The starting design was a 122-residue nanobody modelled against a putative chorismate pyruvate-lyase from Methylopumilus. The target sequence may represent a single domain of that protein.

Target sequence: MSWLLSPPVQGNKLSWLMEEGSLTERLKKEFDDVKVEVVYEGAYLLDKSFYMREVFLKSNDSPKVFARTLVKKEDLQEVWSSLKNLGDQSLATILFNSPEIKKISVFYKELFLDDSIFAHINALSPIHQKSLWARRSSWEKQGTYLELLEIFL

Starting nanobody: QVQLQESGGGSVQAGGSLKLSCAASGRTLSLYDMGWFRQAPGQDREFVATILQVGMEMYADSVKGRFTISRDNAKNTGYLQMNSLKPEDTAVYYCAATDDFLDFTVESVDYWGQGTQVTVSS

Here is the predicted structure of the unmutated complex.
């Protein structure tokens, strides 16, 4: 199933998928004890010139969102340097606090067990749902890019 | 569905260059992350290079600095420019496409080409 410009869903699920602001701030408004758990931060396995960061956004230790960020390491030296010091803070603190950062695309996909990212998340934290919705967004700053994948648990 | 067809393979002496093409049909290649894998006799398919939808390029360490991936969305075609070829680059090269962001791995590829032989002689 290919990535879609609009998710064919309704109601609360659509409202979350179409959230244009910080998912972390929205989680904090609707859930208790929201925290970021970093499960991987380092070199991307396929190309070590890339930095990858994977997190769960959790409420009361229950994962609500899985997020993967990819950016070129050379861009961490200047343009995306704030990522290096993010620690257990949300990526949203960077994306929505800098007017020079622009979202240039977003796509949606329903994921199933035979999708490799679904299997990856399931190995980290067991998934009980039959399917999950994902959104992929690309962000631009000064001619460089950041790829963000968000999966709603 | 996307169908992928490679071309541009052949024989070349070490130090030479080849440019592979991957023509896509059925759907636009710009909707996918696309890339190249290769398989030498008796080996597993291994990652060579990928170019993401947004144009970010990634390379295996063994080819970095020698190979360049690109695509031309108007022609619905991807390319792999291979320079400074070594006998170790001898393999069947496969074009691949996926809409999965996790990793560009053999398991994550949704569509494969038929493969094109590249032979590098010393």
């Amino acid at each position: 199933m290919s990535w879609l410009l609009s998710p064919p869903v309704q109601g609360n699920k659509l409202s979350w998928l179409m959230e244009e602001g910080s998912l972390t701030e929205r989680l904090k408004k609707e859930f208790d004890d929201v925290k970021v758990e970093v499960v991987y931060e380092g070199a991307y396995l396929l190309d070590k010139s890339f930095y990858m960061r994977e997190v769960f956004l959790k409420s009361n230790d229950s994962p609500k969102v899985f997020a993967r960020t990819l950016v070129k390491k050379e861009d961490l030296q200047e343009v995306w340097s704030s990522l290096k010091n993010l620690g257990d803070q949300s990526l949203a603190t960077i994306l929505f606090n800098s007017p020079e950062i622009k979202k240039i695309s977003v796509f949606y996909k329903e994921l199933f067990l035979d999708d490799s990212i679904f299997a990856h998340i399931n190995a980290l934290s067991p998934i009980h749902q039959k399917s999950l919705w994902a959104r992929r967004s690309s962000w631009e700053k000064q001619g460089t890019y950041l790829e963000l994948l968000e999966i709603f648990l | 569905q996307v169908q992928l067809q490679e071309s541009g393979g052949g024989s070349v002496q070490a130090g030479g260059s080849l440019k592979l093409s991957c023509a896509a049909s059925g759907r636009t290649l710009s909707l996918y992350d696309m890339g190249w894998f290769r398989q030498a006799p008796g080996q597993d398919r291994e990652f060579v290079a990928t170019i993401l939808q947004v144009g970010m390029e990634m390379y295996a360490d063994s080819v970095k600095g020698r190979f360049t991936i690109s695509r031309d969305n108007a022609k619905n075609t991807g390319y792999l420019q291979m320079n400074s070829l070594k006998p170790e680059d001898t393999a069947v090269y496969y074009c691949a496409a996926t809409d999965d962001f996790l990793d560009f791995t053999v398991e994550s590829v949704d569509y494969w080409g038929q493969g094109t032989q590249v032979t590098v002689s010393s």

Residues are numbered sequentially along each chain, with no antibody numbering scheme. All structures and binding effects here are computed estimates, and only experiments could confirm them.

The nanobody sat across the target's strands and neighbouring loops. In CDR2, Met56 and Met58 lay against a largely aromatic patch formed by the target's Tyr44, Phe50, Leu70 and Tyr145. CDR3 reached from the target's N-terminus to its Arg68 and Leu149. The binder also made salt bridges, from Asp33 to Arg136, from Asp99 to Lys109 and from framework Lys64 to Asp47. Each trial was compared with the best design up to that point, called the current lead.

Trial 1, Met58Ala + Asp100Asn, came out far behind in the prediction. Met58 in CDR2 had rested against the target's Tyr44, Asp47, Phe50 and Leu70. Asp100 in CDR3 had hydrogen bonded to the target's Ser116, while sitting near the like-charged Asp115. The variant could not be placed reliably on the target, so there were no new contacts to interpret. Losing the long methionine side chain was a plausible cause, but neither change was tested alone.

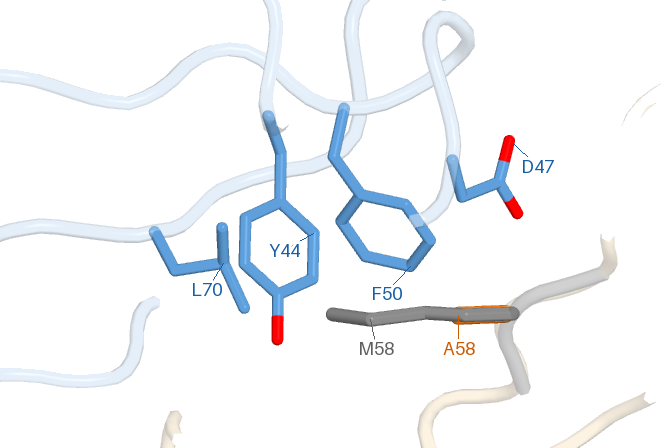
Met58Ala beside the target's Tyr44, Asp47, Phe50 and Leu70, with the old side chain in gray, the new one in orange and target residues in blue. Throughout, dashed lines are the polar contacts of just the one model drawn; some don't hold up in repeat predictions, and the text doesn't count them.

Trial 2, Asp99Asn, left predicted binding about where it was. This CDR3 residue had touched the target's Ser2, formed the salt bridge with Lys109 and used its backbone to hydrogen bond with Trp3 and Lys109. Asparagine kept the Ser2 and backbone contacts, replaced the salt bridge with a neutral hydrogen bond and added another to the backbone of Met1. The negative charge therefore seemed dispensable here. The starting design remained the current lead.

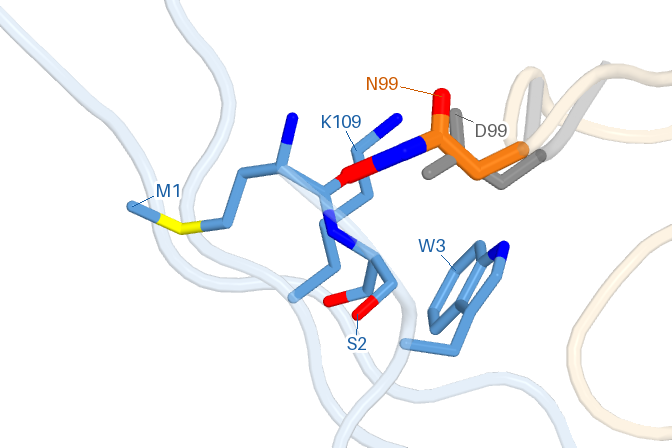
Asp99Asn with the target's Met1, Ser2, Trp3 and Lys109.

With Phe101Tyr in trial 3, the modelled interface improved greatly. Phenylalanine, in CDR3, had lain against the target's Arg136 and Leu149, with a backbone hydrogen bond to Arg68. Tyrosine gave up that bond but touched Trp3, Arg68 and Ile117 as well as Arg136 and Leu149. The binder's neighbouring Leu102 also came into contact with Tyr44. The gain probably reflected a fuller fit among these nonpolar groups and arginine side chains. Tyr101 was carried forward.

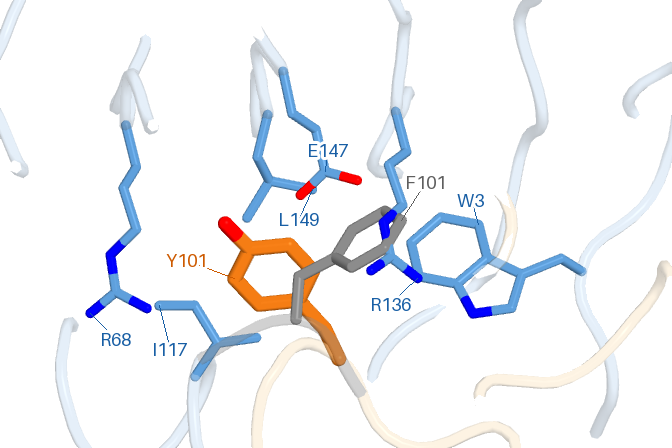
Phe101Tyr among the target's Trp3, Arg68, Ile117, Arg136, Glu147 and Leu149.

Trial 4 tried Val54Asn, and the prediction hardly moved. In CDR2, valine's contact with the target's Ser138 gave way to a hydrogen bond from asparagine to Glu147. The binder's Tyr101 gained Glu147 but lost Ile117, and Leu102 slipped off Tyr44. These exchanges apparently balanced out, and valine stayed.

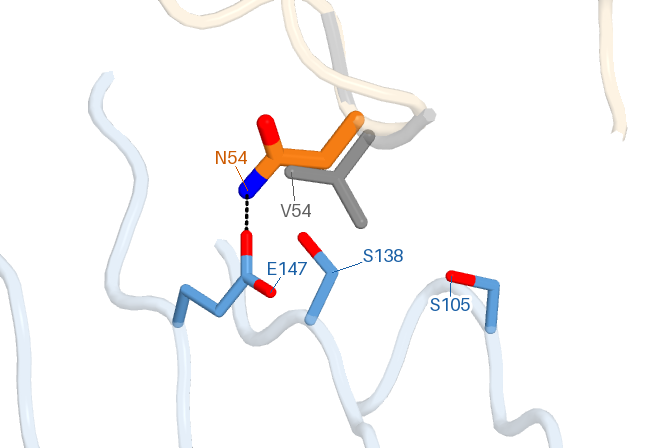
Val54Asn near the target's Ser105, Ser138 and Glu147.

Tyr101Val, in trial 5, came out roughly level with the current lead in the prediction. Although much smaller, valine still touched the target's Trp3, Ile117, Arg136 and Leu149, and it met Arg68 through a backbone hydrogen bond. Elsewhere, the binder's Gln53 gained a hydrogen bond to Arg136, while Leu102 lost Tyr44 and Leu70. Neither a ring nor a hydroxyl seemed essential at position 101, provided the residue reached this set of neighbours. Tyrosine was retained.

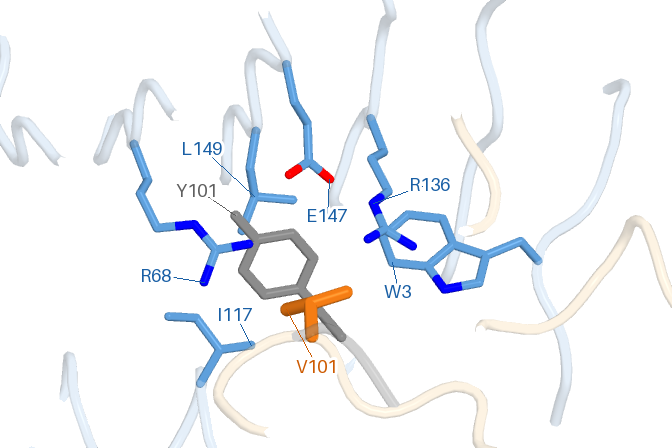
Tyr101Val with the target's Trp3, Arg68, Ile117, Arg136, Glu147 and Leu149.

Trial 6, Asp33Gln, was predicted to diminish binding. The CDR1 aspartate had formed a salt bridge with the target's Arg136, whereas the longer, neutral glutamine found no stable partner. The binder's Gln53 also lost Trp3, and Tyr101 lost Arg68 and Ile117. Since both residues also lay by Arg136, the salt bridge may have helped organize this part of the interface. The change was dropped.

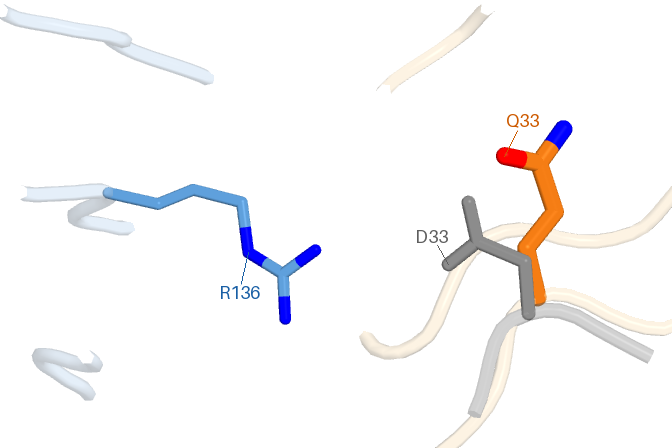
Asp33Gln opposite the target's Arg136.

In trial 7, Asp99Ser came out ahead in the prediction. Serine gave up the salt bridge with the target's Lys109 and a hydrogen bond to Ser2. It still touched Ser2, kept the backbone bonds to Trp3 and Lys109, and added a bond to the backbone of Met1. The binder's Tyr32 also reached Ser2, and Gln53 hydrogen bonded to Arg136. Asparagine had made the Met1 bond too, on an earlier lead and without benefit, so serine's smaller size may have been what suited the site. Ser99 joined Tyr101 in the current lead.

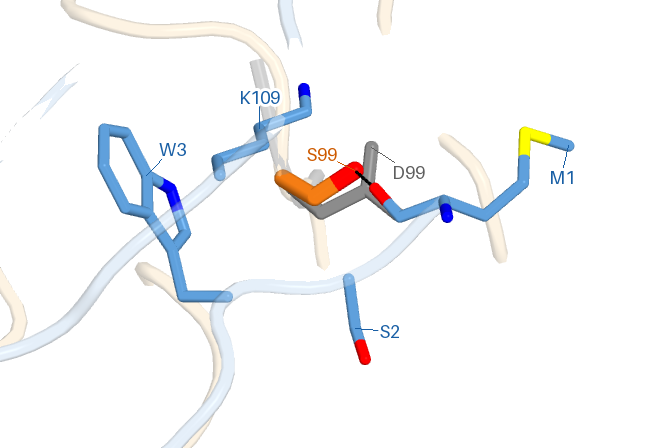
Asp99Ser beside the target's Met1, Ser2, Trp3 and Lys109.

Trial 8 made the change Tyr101Phe, and the modelled interface deteriorated sharply. Phenylalanine touched the target's Arg68, Arg136, Glu147 and Leu149, but no longer Trp3 or Ile117. The binder's Leu31 also lost Phe107 and Met56 lost Leu146, although Met58 gained Leu70 and Leu102 gained Arg68. This mirrored trial 3. Because valine had done about as well as tyrosine, the missing hydroxyl alone was an incomplete explanation. What tyrosine and valine shared, and phenylalanine lacked, was contact with Trp3 and Ile117. Tyr101 stayed.

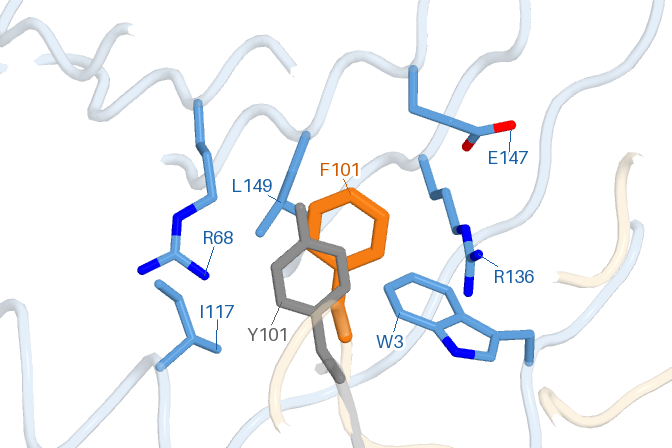
Tyr101Phe among the target's Trp3, Arg68, Ile117, Arg136, Glu147 and Leu149.

Asp33Trp + Met56Phe, in trial 9, fell behind in the prediction. Tryptophan lost the salt bridge with the target's Arg136 and made no lasting contact in its place. Phenylalanine at 56 touched the same target residues as methionine: Phe50, Leu70, Tyr145, Leu146 and Glu147. The binder's Gln53 traded Trp3 and Phe107 for hydrogen bonds to Ser138 and Glu147, and Arg27 lost its bond to Ser2. Trial 6 made position 33 the likelier cause, though the effect of Phe56 was not isolated. Neither change was kept.

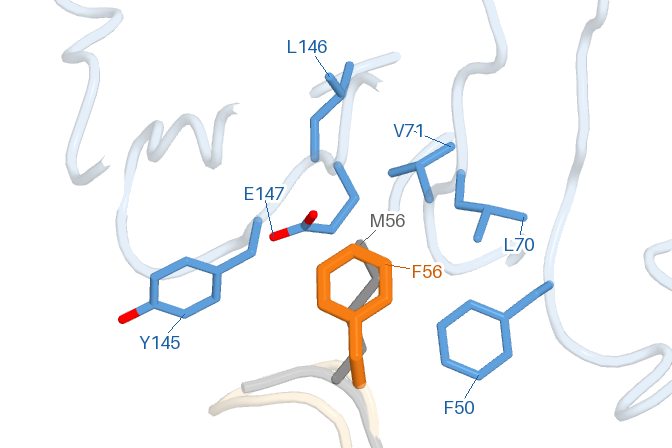
Met56Phe against the target's Phe50, Leu70, Val71, Tyr145, Leu146 and Glu147.

Trial 10 applied Val54Asn to the lead that now carried Ser99, with no appreciable change in predicted binding. This time asparagine simply touched the target's Ser138, as valine had, and made no hydrogen bond to Glu147. The binder's Phe104 picked up Tyr44. Position 54 appeared indifferent to the polarity of a side chain this size, and valine remained.

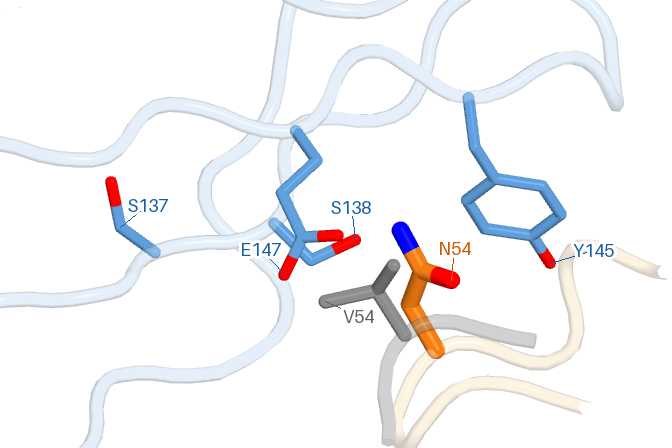
Val54Asn with the target's Ser137, Ser138, Tyr145 and Glu147.

Trial 11, Tyr59Trp, neither helped nor hurt in the prediction. Both the old and the new CDR2 residue only grazed the target's Asp47. The larger ring presumably had no target surface within reach to cover, and it was not adopted.

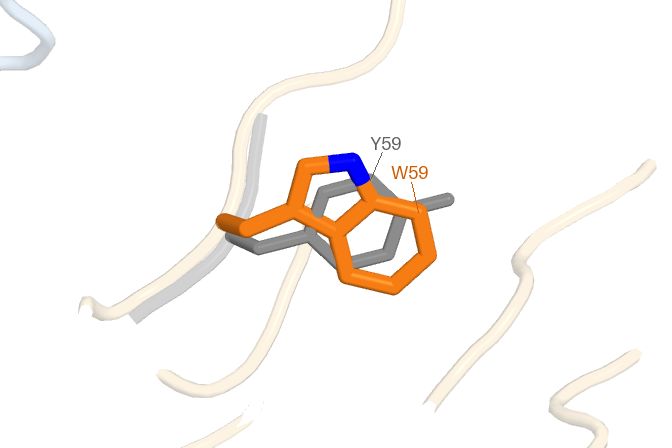
Tyr59Trp, with no target residue near enough to be drawn.

Asp33Asn, in trial 12, was predicted to diminish binding severely. Asparagine has nearly the shape of aspartate and still hydrogen bonded to the target's Arg136, but it could not form the salt bridge. The binder's Leu31 lost Phe107 and Tyr101 lost Ile117, and new contacts made by Asp100, Tyr101 and Leu102 did not compensate. Together with the earlier variants, this suggested that the charge itself mattered at position 33. The contacts did not explain why asparagine cost more than glutamine had. Asp33 stayed.

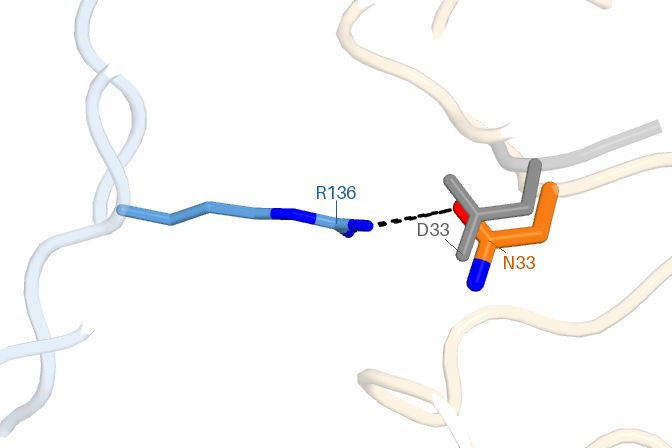
Asp33Asn facing the target's Arg136.

Trial 13 combined Leu102Gly + Val106Pro, both in CDR3, and was predicted to boost binding. Leucine had leaned on the target's Tyr44 and Leu70, whereas glycine made a backbone hydrogen bond to Tyr44. Neither valine nor proline at 106 had a persistent target contact. The binder's Asp100 drew against Ser116, Tyr101 against Glu147 and Phe104 against Leu46, while Met56 lost Leu70. Glycine allows unusual backbone angles and proline restricts them, so the pair may have reshaped the loop into a better fit. Their separate contributions were unknown, and both were carried forward.

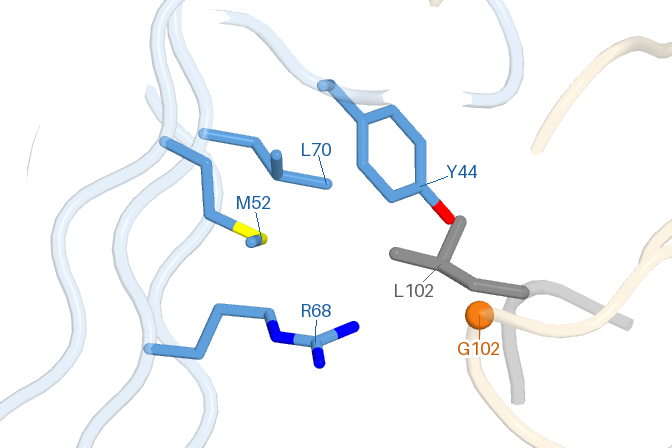
Leu102Gly near the target's Tyr44, Met52, Arg68 and Leu70.

With Tyr59Asn in trial 14, the modelled interface was about as good as before. Both residues hydrogen bonded to the target's Asp47 through their backbone, and the binder's Met56 lost Leu146 at no evident cost. As with tryptophan, the side chain at 59 seemed to matter little. The current lead was unchanged.

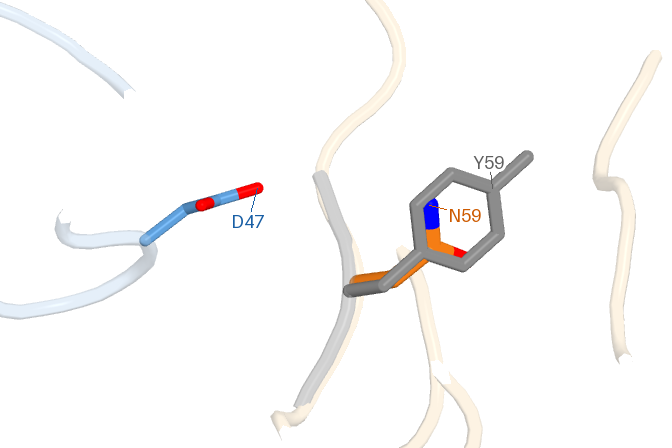
Tyr59Asn next to the target's Asp47.

Trial 15, Arg27Ser + Val54Ile, drew level in the prediction. In CDR1, serine lost the hydrogen bond that arginine had made to the target's Ser2. Isoleucine kept valine's contact with Ser138 and extended to Glu147. Either both effects were small or they cancelled, and the pair was not kept.

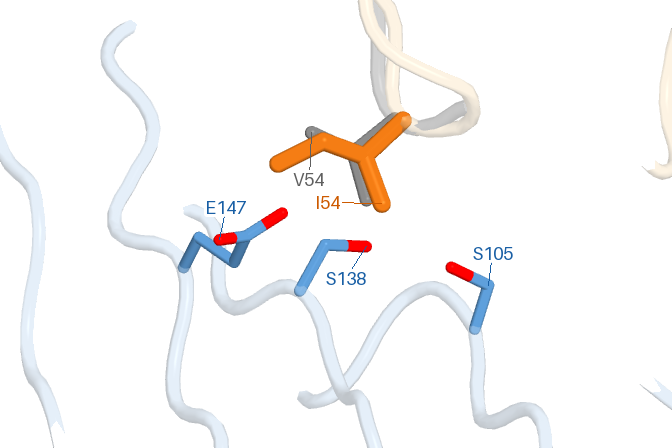
Val54Ile beside the target's Ser105, Ser138 and Glu147.

The best design overall was the one from trial 13, carrying Asp99Ser + Phe101Tyr + Leu102Gly + Val106Pro, all in CDR3. It came out far ahead of the start in the prediction, and its interface was modelled with confidence. In that model, the binder's Ser99 also hydrogen bonded to the target's Lys109, Tyr101 to Glu147 and Asp103 to Ser116.

Final nanobody: QVQLQESGGGSVQAGGSLKLSCAASGRTLSLYDMGWFRQAPGQDREFVATILQVGMEMYADSVKGRFTISRDNAKNTGYLQMNSLKPEDTAVYYCAATSDYGDFTPESVDYWGQGTQVTVSS

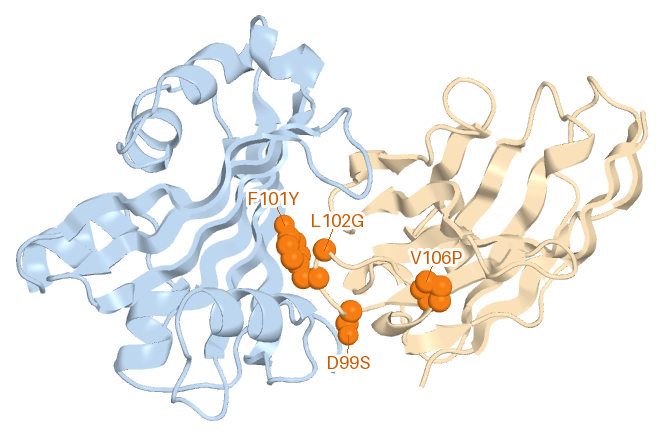
The whole final complex, with the target in pale blue, the binder in pale orange and the side chains that differ from the start as orange spheres.

For this target, the predictions favored a negative charge at binder position 33, paired with Arg136. At 101 they favored a residue reaching the target's Trp3 and Ile117 along with Arg136 and Leu149, which tyrosine did and valine matched in its one trial. At 99, a small neutral serine that preserved the backbone bonds to Trp3 and Lys109 was preferred to the salt-bridging aspartate. Gly102 and Pro106 were favored as a pair.

The binder's Met56 and Met58 covered the aromatic patch around the target's Phe50, so sizeable hydrophobic side chains looked the safer choice there, although neither was changed alone. Positions 54 and 59 tolerated every substitution tried but offered no predicted gain. The predictions argued against neutral residues at 33, phenylalanine at 101, and removing the Met58 side chain together with the Asp100 charge.